The target is the TonB C-terminal domain-containing protein from Spirosoma pollinicola.

Target sequence: MNPFGTYLRQNMKYPQAARQAQKEGKVFVNFIVNERGGIEEARVLKSLDSELDAEAVRLVQRMPAWTPGKVNGSVVACRYNLPIPFDL

Starting minibinder sequence: GFHYYEDPDEIDEKDVKAYKDENGNIRFRFRNYYGIYDPKTRKLTLSDDDGFEISFELNDDVIKELKKNKGNLIKIAIILLKIALSILLAMF

Backbone model:
Amino acid sequence: MNPFGTYLRQNMKYPQAARQAQKEGKVFVNFIVNERGGIEEARVLKSLDSELDAEAVRLVQRMPAWTPGKVNGSVVACRYNLPIPFDL
Amino acid sequence: GFHYYEDPDEIDEKDVKAYKDENGNIRFRFRNYYGIYDPKTRKLTLSDDDGFEISFELNDDVIKELKKNKGNLIKIAIILLKIALSILLAMF
């Protein structure tokens, strides 16, 4: 399991109504990691459920600062599309 | 699972497939990774089978290196793959 999976297990708050309705799947969150490692423009690209979407965005926005991307030693802003799995 | 490769000495060229598509983009595959390089925008995108994706712009130094390897799509793909994987592995 990658280190992102550890963050999700430790920080995910599966919405109670979605759990009771047995809603599962992936929410795709698109965002930018800027040249300082900060997260910008987080939004859902592939929606699953309104409560799961909100939790996915919360998880991304609360991530610790990322290491900025580098191309040959020069920092670069990177755009990510990150699947957030919700499994019961 | 998710697989990592940090060192080009561990990338077997026989495991890399690459071609130029009809729009002039270089497409490549290595294990569960898929890459697209658009030379018009200098944008590299890497994705995996789970729908994870990263994209960013290459700088002039990388472009010069790609030009030294014009016509060798496998070597170009390995250069591009190394850059994208180093960014991903620094994230983890």

All structures and binding effects described here are computed predictions, not experimental measurements.

The first design puts alanine in place of Glu53 and glycine in place of Phe56 in the starting binder, which is the initial baseline. Predicted affinity decreases sharply. In the baseline, both residues lie on the binder's fifth strand: Glu53 forms a backbone hydrogen bond with target Asn81, and Phe56 rests against target Val71, Val76 and Cys78. The mutant cannot be placed reliably on the target. Glycine removes the ring and makes a strand more flexible, so it is the likelier cause, although the two effects are not separated here.

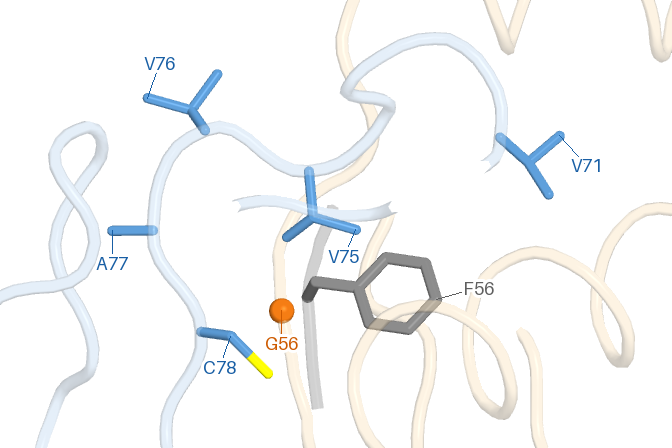
Glycine in place of binder Phe56, with the old side chain in gray, the new residue in orange, and target residues including Val71, Val76 and Cys78 in blue. Each close-up shows one of several predicted models, with close polar atoms joined by dashes; the text counts only contacts that most of the models share.

Tyrosine in place of Phe2, in the binder's N-terminal loop, is computed to be strongly unfavorable. The phenylalanine only grazes target Asn2, whereas the tyrosine lies against target Phe4, and binder Phe56 loses contact with target Val76. The added hydroxyl may change how the binder sits, but these contacts do not fully explain so large a penalty.

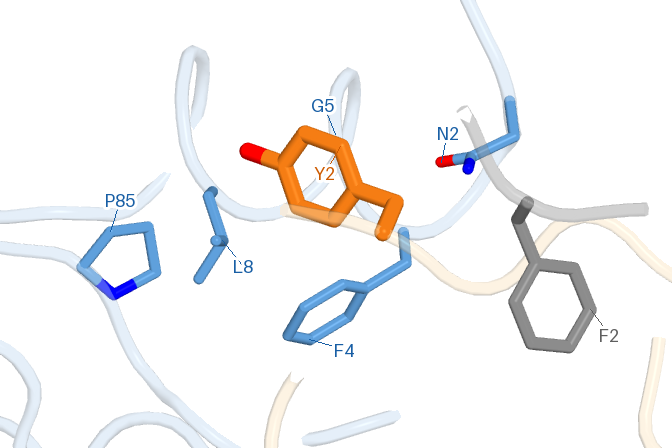
Tyrosine in place of binder Phe2 near target Asn2 and Phe4, with the old binder superimposed on the new pose.

With arginine in place of the binder's Glu53, predicted affinity is essentially unchanged. The backbone hydrogen bond to target Asn81 persists, the arginine leans against that residue, and binder Gly51 gains a backbone hydrogen bond to it. Tolerance of a charge reversal suggests that position 53 works mainly through its backbone. The mutation is not kept.

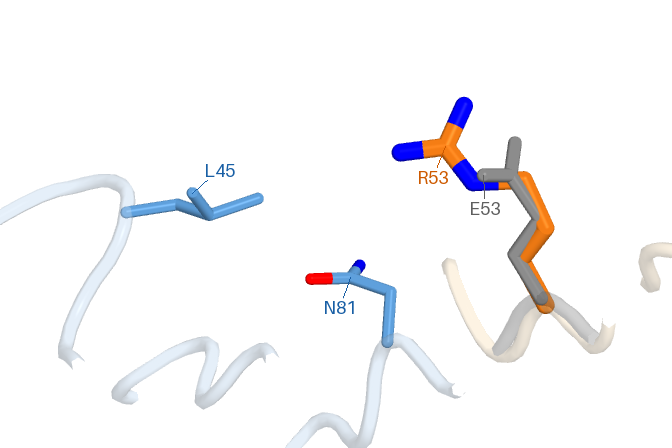
Arginine in place of binder Glu53, beside target Leu45 and Asn81.

Glutamine in place of Asp50, in the loop before the binder's fifth strand, is predicted to be harmful. Aspartate makes a salt bridge and a backbone hydrogen bond with target Lys26. Glutamine still hydrogen-bonds to the lysine but is neutral, so the lost charge pairing probably accounts for the decrease.

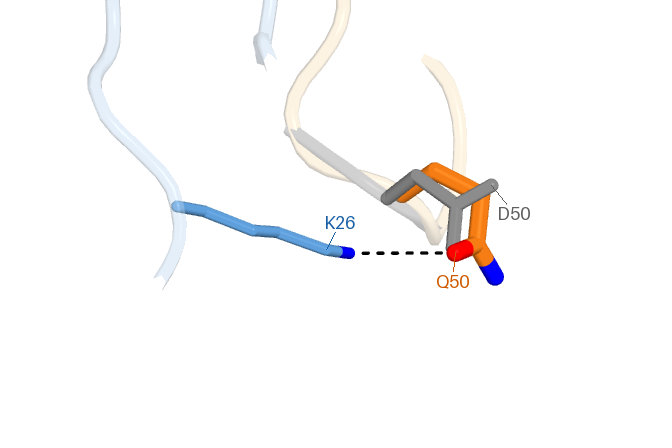
Glutamine in place of binder Asp50, with target Lys26.

The next design has phenylalanine in place of Val62, in the binder's first helix, and the modelled interface deteriorates. Valine contacts target Val71, and the larger ring reaches target Asn72 as well. Meanwhile, binder Ile87 trades its contact with target Lys70 for one with Val71. The extra bulk may disturb the fit around this target loop, even though it touches more of it.

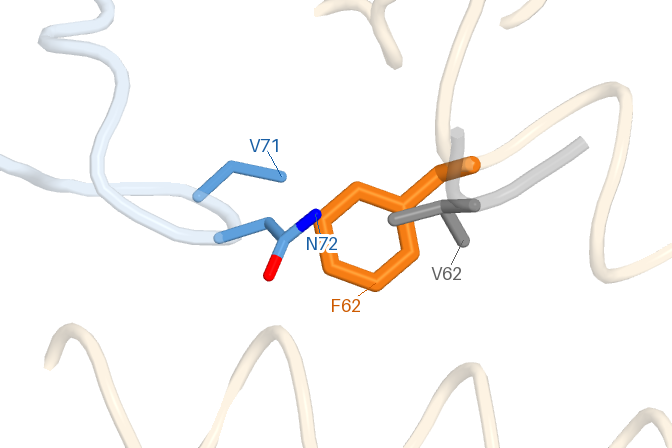
Phenylalanine in place of binder Val62, next to target Val71 and Asn72.

Tyrosine in place of Gly51, on the binder's fifth strand, is predicted to be harmless but brings no gain. Glycine only skims target Phe28, Asn81 and Pro83. Tyrosine sets its ring against Phe28 and makes a backbone hydrogen bond to Asn81, while binder Phe2 settles against target Asn2. Why these additions earn nothing is unclear, and the starting design remains the baseline.

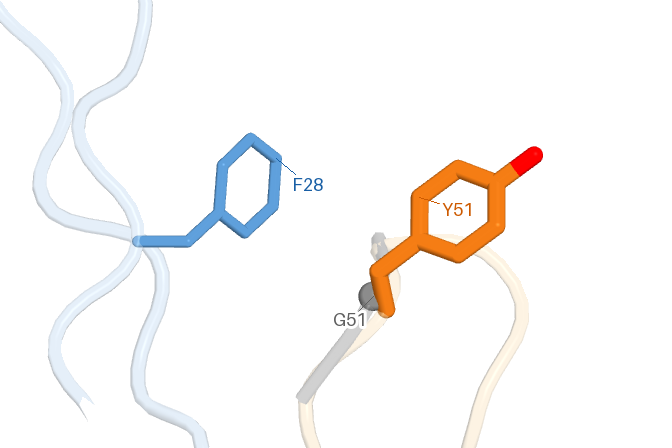
Tyrosine in place of binder Gly51, with target Phe28.

With isoleucine in place of the binder's Phe56, the modelled interface deteriorates markedly. Contacts with target Val71, Val76 and Cys78 give way to one with target Tyr80, the binder shifts, and its Ile87 leaves target Lys70. Hydrophobicity alone seems insufficient here. Isoleucine branches right next to the backbone, and that shape may keep it from reaching the patch that the ring covers.

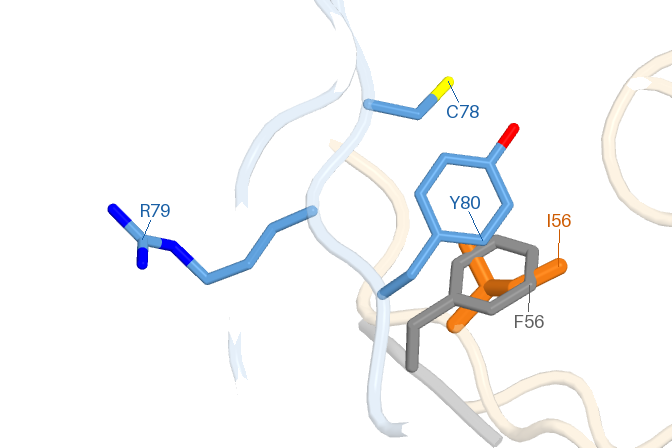
Isoleucine in place of binder Phe56 near target Cys78, Arg79 and Tyr80, with the old binder superimposed on the new pose.

Another design combines serine in place of Glu53 with glutamate in place of Asp61 in the binder. Predicted affinity increases, and this becomes the baseline. Serine preserves the backbone pairing with target Asn81. In the first helix, Asp61 hardly reaches target Asn72, while glutamate, one methylene longer, rests against it. Binder Gly51 also gains a backbone hydrogen bond to target Asn81, though that bond appears without benefit in the Arg53 design. The longer reach at position 61 is a plausible explanation, but neither mutation can be credited alone.

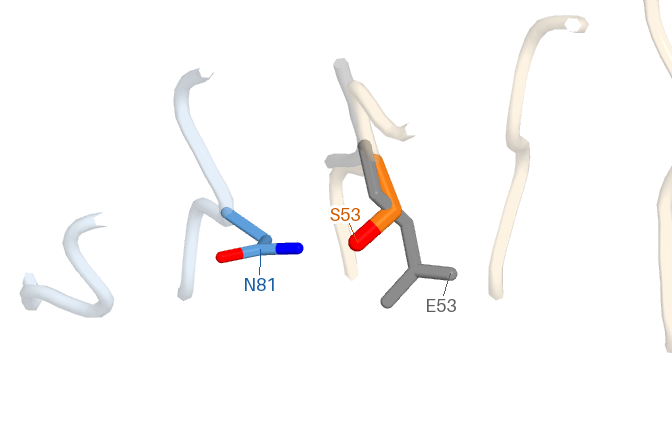
Serine in place of binder Glu53, beside target Asn81.

Against this new baseline, arginine in place of the binder's Ser55 is computed to be neutral and is not adopted. Either residue pairs its backbone with that of target Arg79. Hydrogen bonds between strands use main-chain atoms, which probably explains why such different side chains serve equally well.

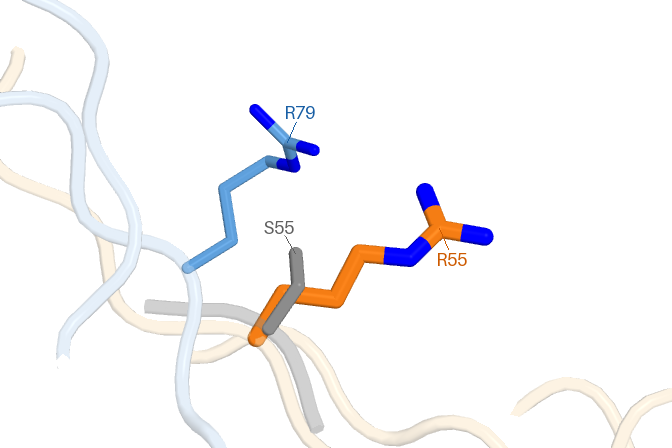
Arginine in place of binder Ser55, with target Arg79.

Aspartate in place of Ile54, on the same binder strand, is predicted to be very harmful. Isoleucine nestles against target Cys78 and Tyr80, and with aspartate the model finds no dependable binding arrangement. A likely reason is the cost of stripping water from a carboxylate to set it against a largely nonpolar surface. Side chains along a strand point to alternate faces, so a demanding position can sit between tolerant ones.

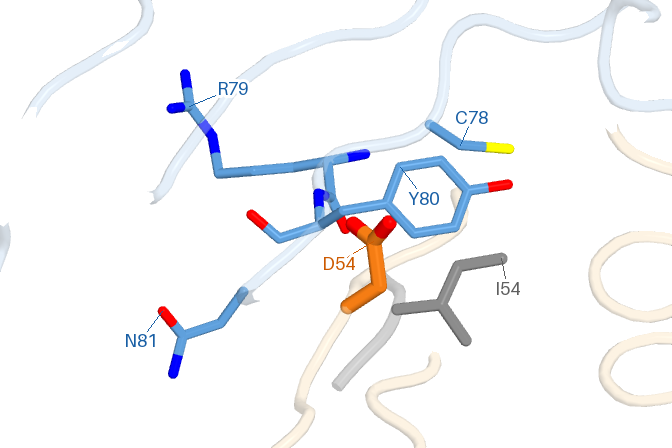
Aspartate in place of binder Ile54, superimposed on the earlier design's pose, near target Cys78 and Tyr80.

With glutamine in place of Met91, in the binder's second helix, the modelled interface improves. Methionine lies against target Trp66. Glutamine retains that contact and adds a hydrogen bond to the backbone of target Thr67. The gain plausibly comes from a side chain of similar length whose amide tip can engage a nearby polar group. Gln91 joins Ser53 and Glu61 in the baseline.

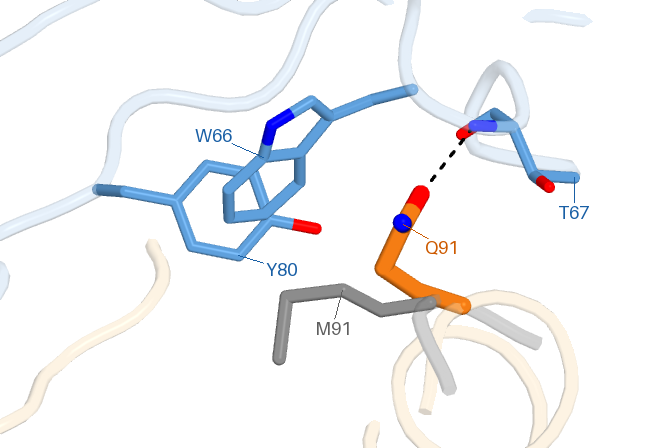
Glutamine in place of binder Met91, near target Trp66, Thr67 and Tyr80.

Serine in place of Gly1, at the binder's N terminus, together with valine in place of Ile78, in its second helix, leaves predicted affinity about where it was. Neither position has a persistent contact with the target before or after, which fits the result. Binder Phe92 picks up a contact with target Phe4, but the pair is not carried forward.

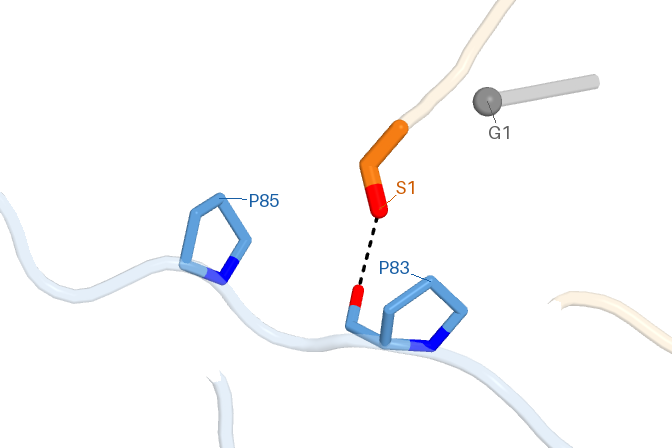
Serine in place of binder Gly1, with target Pro83 and Pro85.

Pairing serine in place of Gly1 with glutamate in place of Asp12, both in binder loops, is computed to make little difference. Ser1 now brushes target Asn2, position 12 still has no lasting partner on the target, and binder Gln91 fits more closely against target Thr67. These changes seem too peripheral to matter, and the baseline stands.

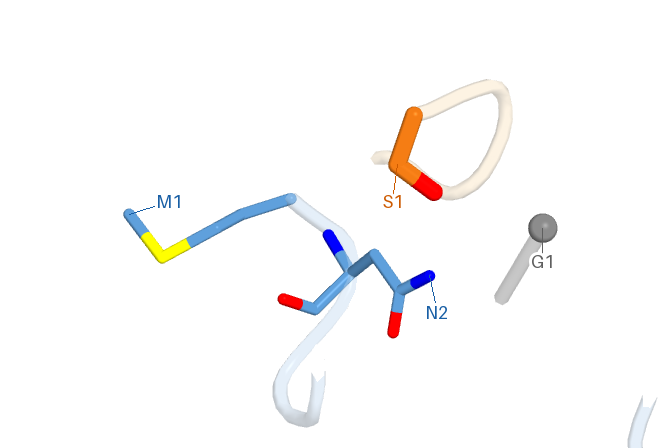
Serine in place of binder Gly1 near target Met1 and Asn2, with the old binder superimposed on the new pose.

A binder with leucine in place of Phe56 and lysine in place of Ser86 shows no clear change in predicted affinity. Of the ring's target partners, leucine keeps only Val76. Position 86, in the second helix, makes no stable target contact with either side chain. Binder Asn59 and Ile83 disengage from target Val71, and binder Ile87 from target Lys70, while binder Gln91 gains packing against target Thr67. The contacts do not show why the losses cost so little. Neither mutation is kept.

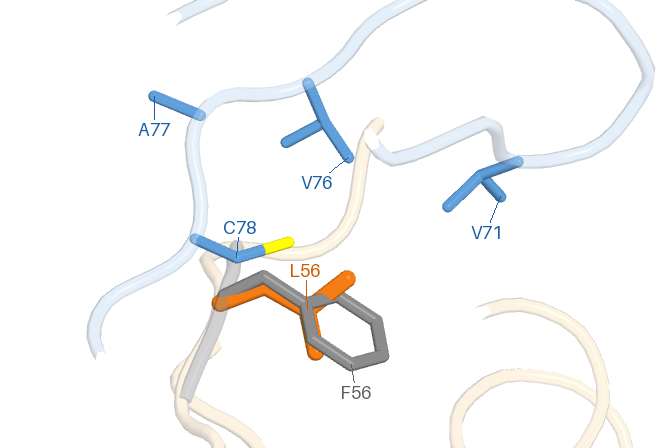
Leucine in place of binder Phe56, near target Val71, Val76 and Cys78.

Glutamine in place of Phe52 and threonine in place of Phe56, both on the binder's fifth strand, are together computed to be highly unfavorable. Gln52 stays against target Leu82 and Pro83 but loses Tyr80. Thr56 exchanges the ring's nonpolar contacts for a hydrogen bond to the backbone of target Ala77. Binder Ile54, Glu61 and Ile87 lose packing against target Cys78, Asn72 and Gly69, respectively. New hydrogen bonds form to target Thr67, Asn72 and Tyr80, but they apparently cannot replace the lost packing. Each mutation's share of the penalty is unknown.

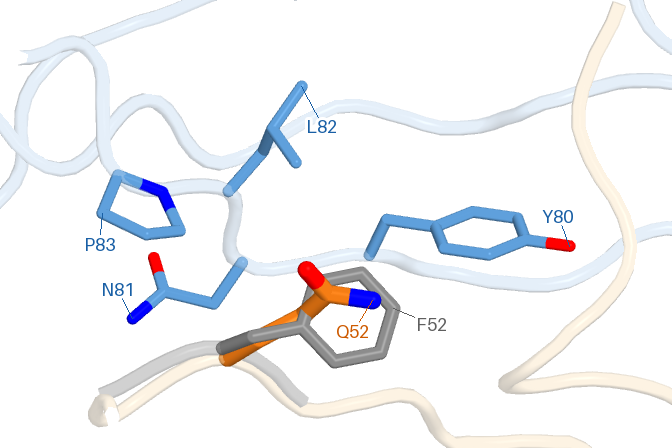
Glutamine in place of binder Phe52, beside target Tyr80, Leu82 and Pro83.

When the binder carries tyrosine in place of Phe56 and aspartate in place of Asn59, predicted affinity decreases steeply. Tyrosine keeps the contacts with target Val71, Val76 and Cys78, but loop residue 59 loses its hydrogen bond to the Val71 backbone. Binder Gly51, Ile54 and Glu61 also lose contacts, while Phe52 and Ile87 gain others. Aspartate lacks asparagine's side-chain hydrogen-bond donor, yet the Leu56 design loses the same bond without penalty. The new charge, the tyrosine hydroxyl or both may therefore be responsible.

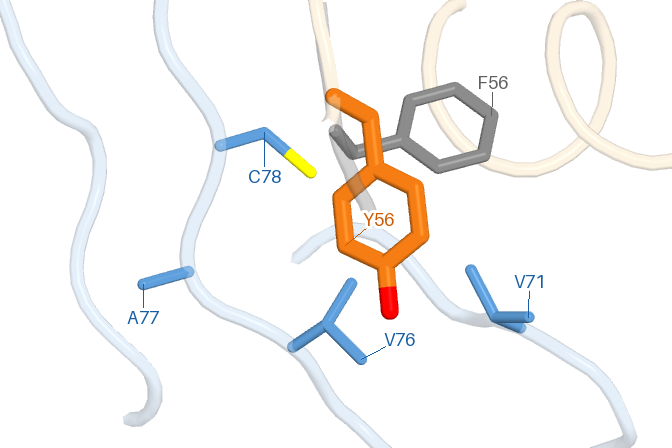
Tyrosine in place of binder Phe56, with target Val71, Val76 and Cys78.

Leucine in place of the binder's Phe56, now on its own, is predicted to be harmless, though it does not displace the baseline. It again holds only target Val76, and the same contacts with target Val71 and Lys70 disappear. Gains elsewhere may compensate: binder Glu61 hydrogen-bonds to target Asn72, and binder Gln91 and Phe92 meet target Thr67 and Phe4, respectively. Like phenylalanine, leucine branches one carbon farther from the backbone than isoleucine does, which may explain why the two isomers fare so differently.

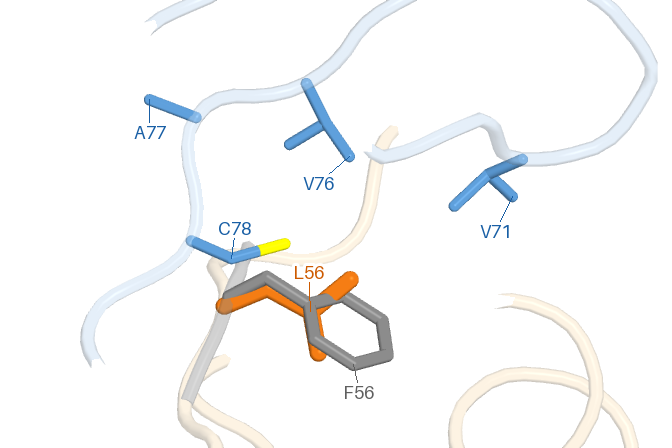
Leucine in place of binder Phe56, alongside target Val71, Val76, Ala77 and Cys78.

Glutamate in place of the binder's Gln91 is computed to be unfavorable. Contact with target Trp66 survives, but the hydrogen bond to the backbone of target Thr67 does not. The two side chains have nearly the same shape, yet only the amide can donate a hydrogen bond to a backbone carbonyl. Methionine cannot do so either, which supports the inference that this bond underlies glutamine's advantage.

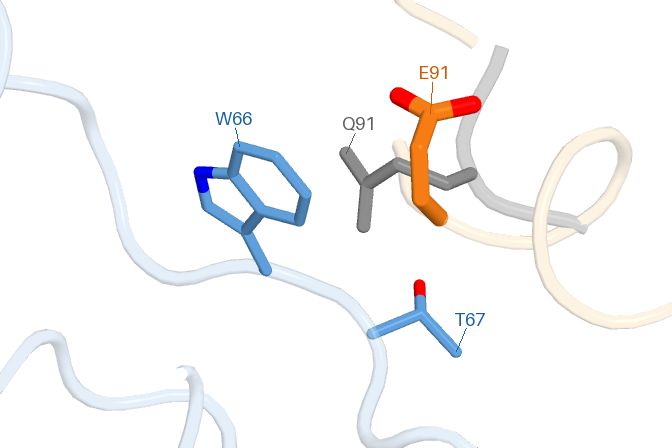
Glutamate in place of binder Gln91, next to target Trp66 and Thr67.

With alanine in place of Val62, in the binder's first helix, predicted affinity holds steady, and the baseline is retained. In this background, both residues make only glancing contact with target Val71 and Asn72, and with alanine, binder Asn59 gains packing against Val71. Given the earlier phenylalanine result, this position appears to accept a smaller side chain more readily than a larger one.

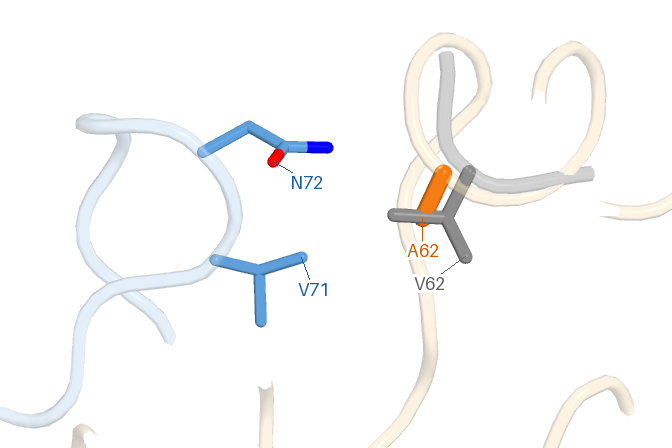
Alanine in place of binder Val62, near target Val71 and Asn72.

The best design overall carries serine in place of Glu53, glutamate in place of Asp61 and glutamine in place of Met91. Its predicted affinity is higher than that of the starting binder, and its interface is modelled with confidence.

Final sequence: GFHYYEDPDEIDEKDVKAYKDENGNIRFRFRNYYGIYDPKTRKLTLSDDDGFSISFELNDEVIKELKKNKGNLIKIAIILLKIALSILLAQF

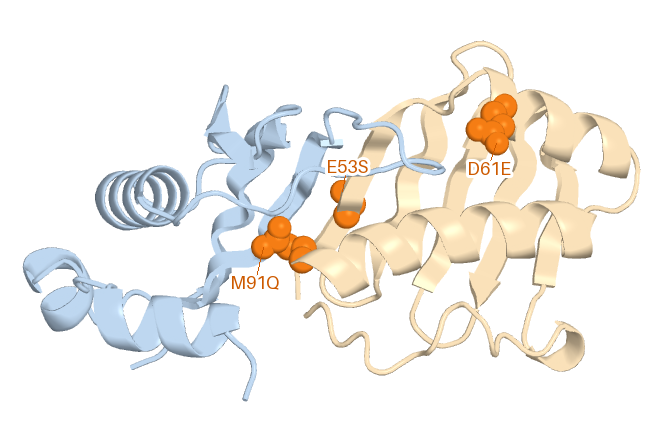
The whole final complex, with the target in pale blue, the binder in pale orange and the side chains that differ from the start as orange spheres.

For this target, the predictions favor a binder strand that pairs with the backbone of target Asn81 and Arg79 through positions 53 and 55, where side chains can vary. The alternating binder positions call for hydrophobic residues: Phe52 against target Tyr80, Leu82 and Pro83, Ile54 against target Cys78 and Tyr80, and Phe56 against target Val71, Val76 and Cys78. Leucine is an acceptable alternative at 56.

Around that strand, the predictions favor a negative charge at binder position 50 for target Lys26, and an amide at 91 that lies against target Trp66 while bonding to the Thr67 backbone. Binder Glu61, which reaches target Asn72, is favored in combination with Ser53. Binder Asn59, Ile83 and Ile87 hold the target loop around Val71, although none is tested alone.

The predictions argue against trading the strand's hydrophobic side chains for polar ones, and against isoleucine at binder position 56, a bulky ring at 62, a carboxylate at 91 and tyrosine at 2. Extra contacts often bring no predicted gain, and the designs that improve add theirs while leaving the central hydrophobic packing intact.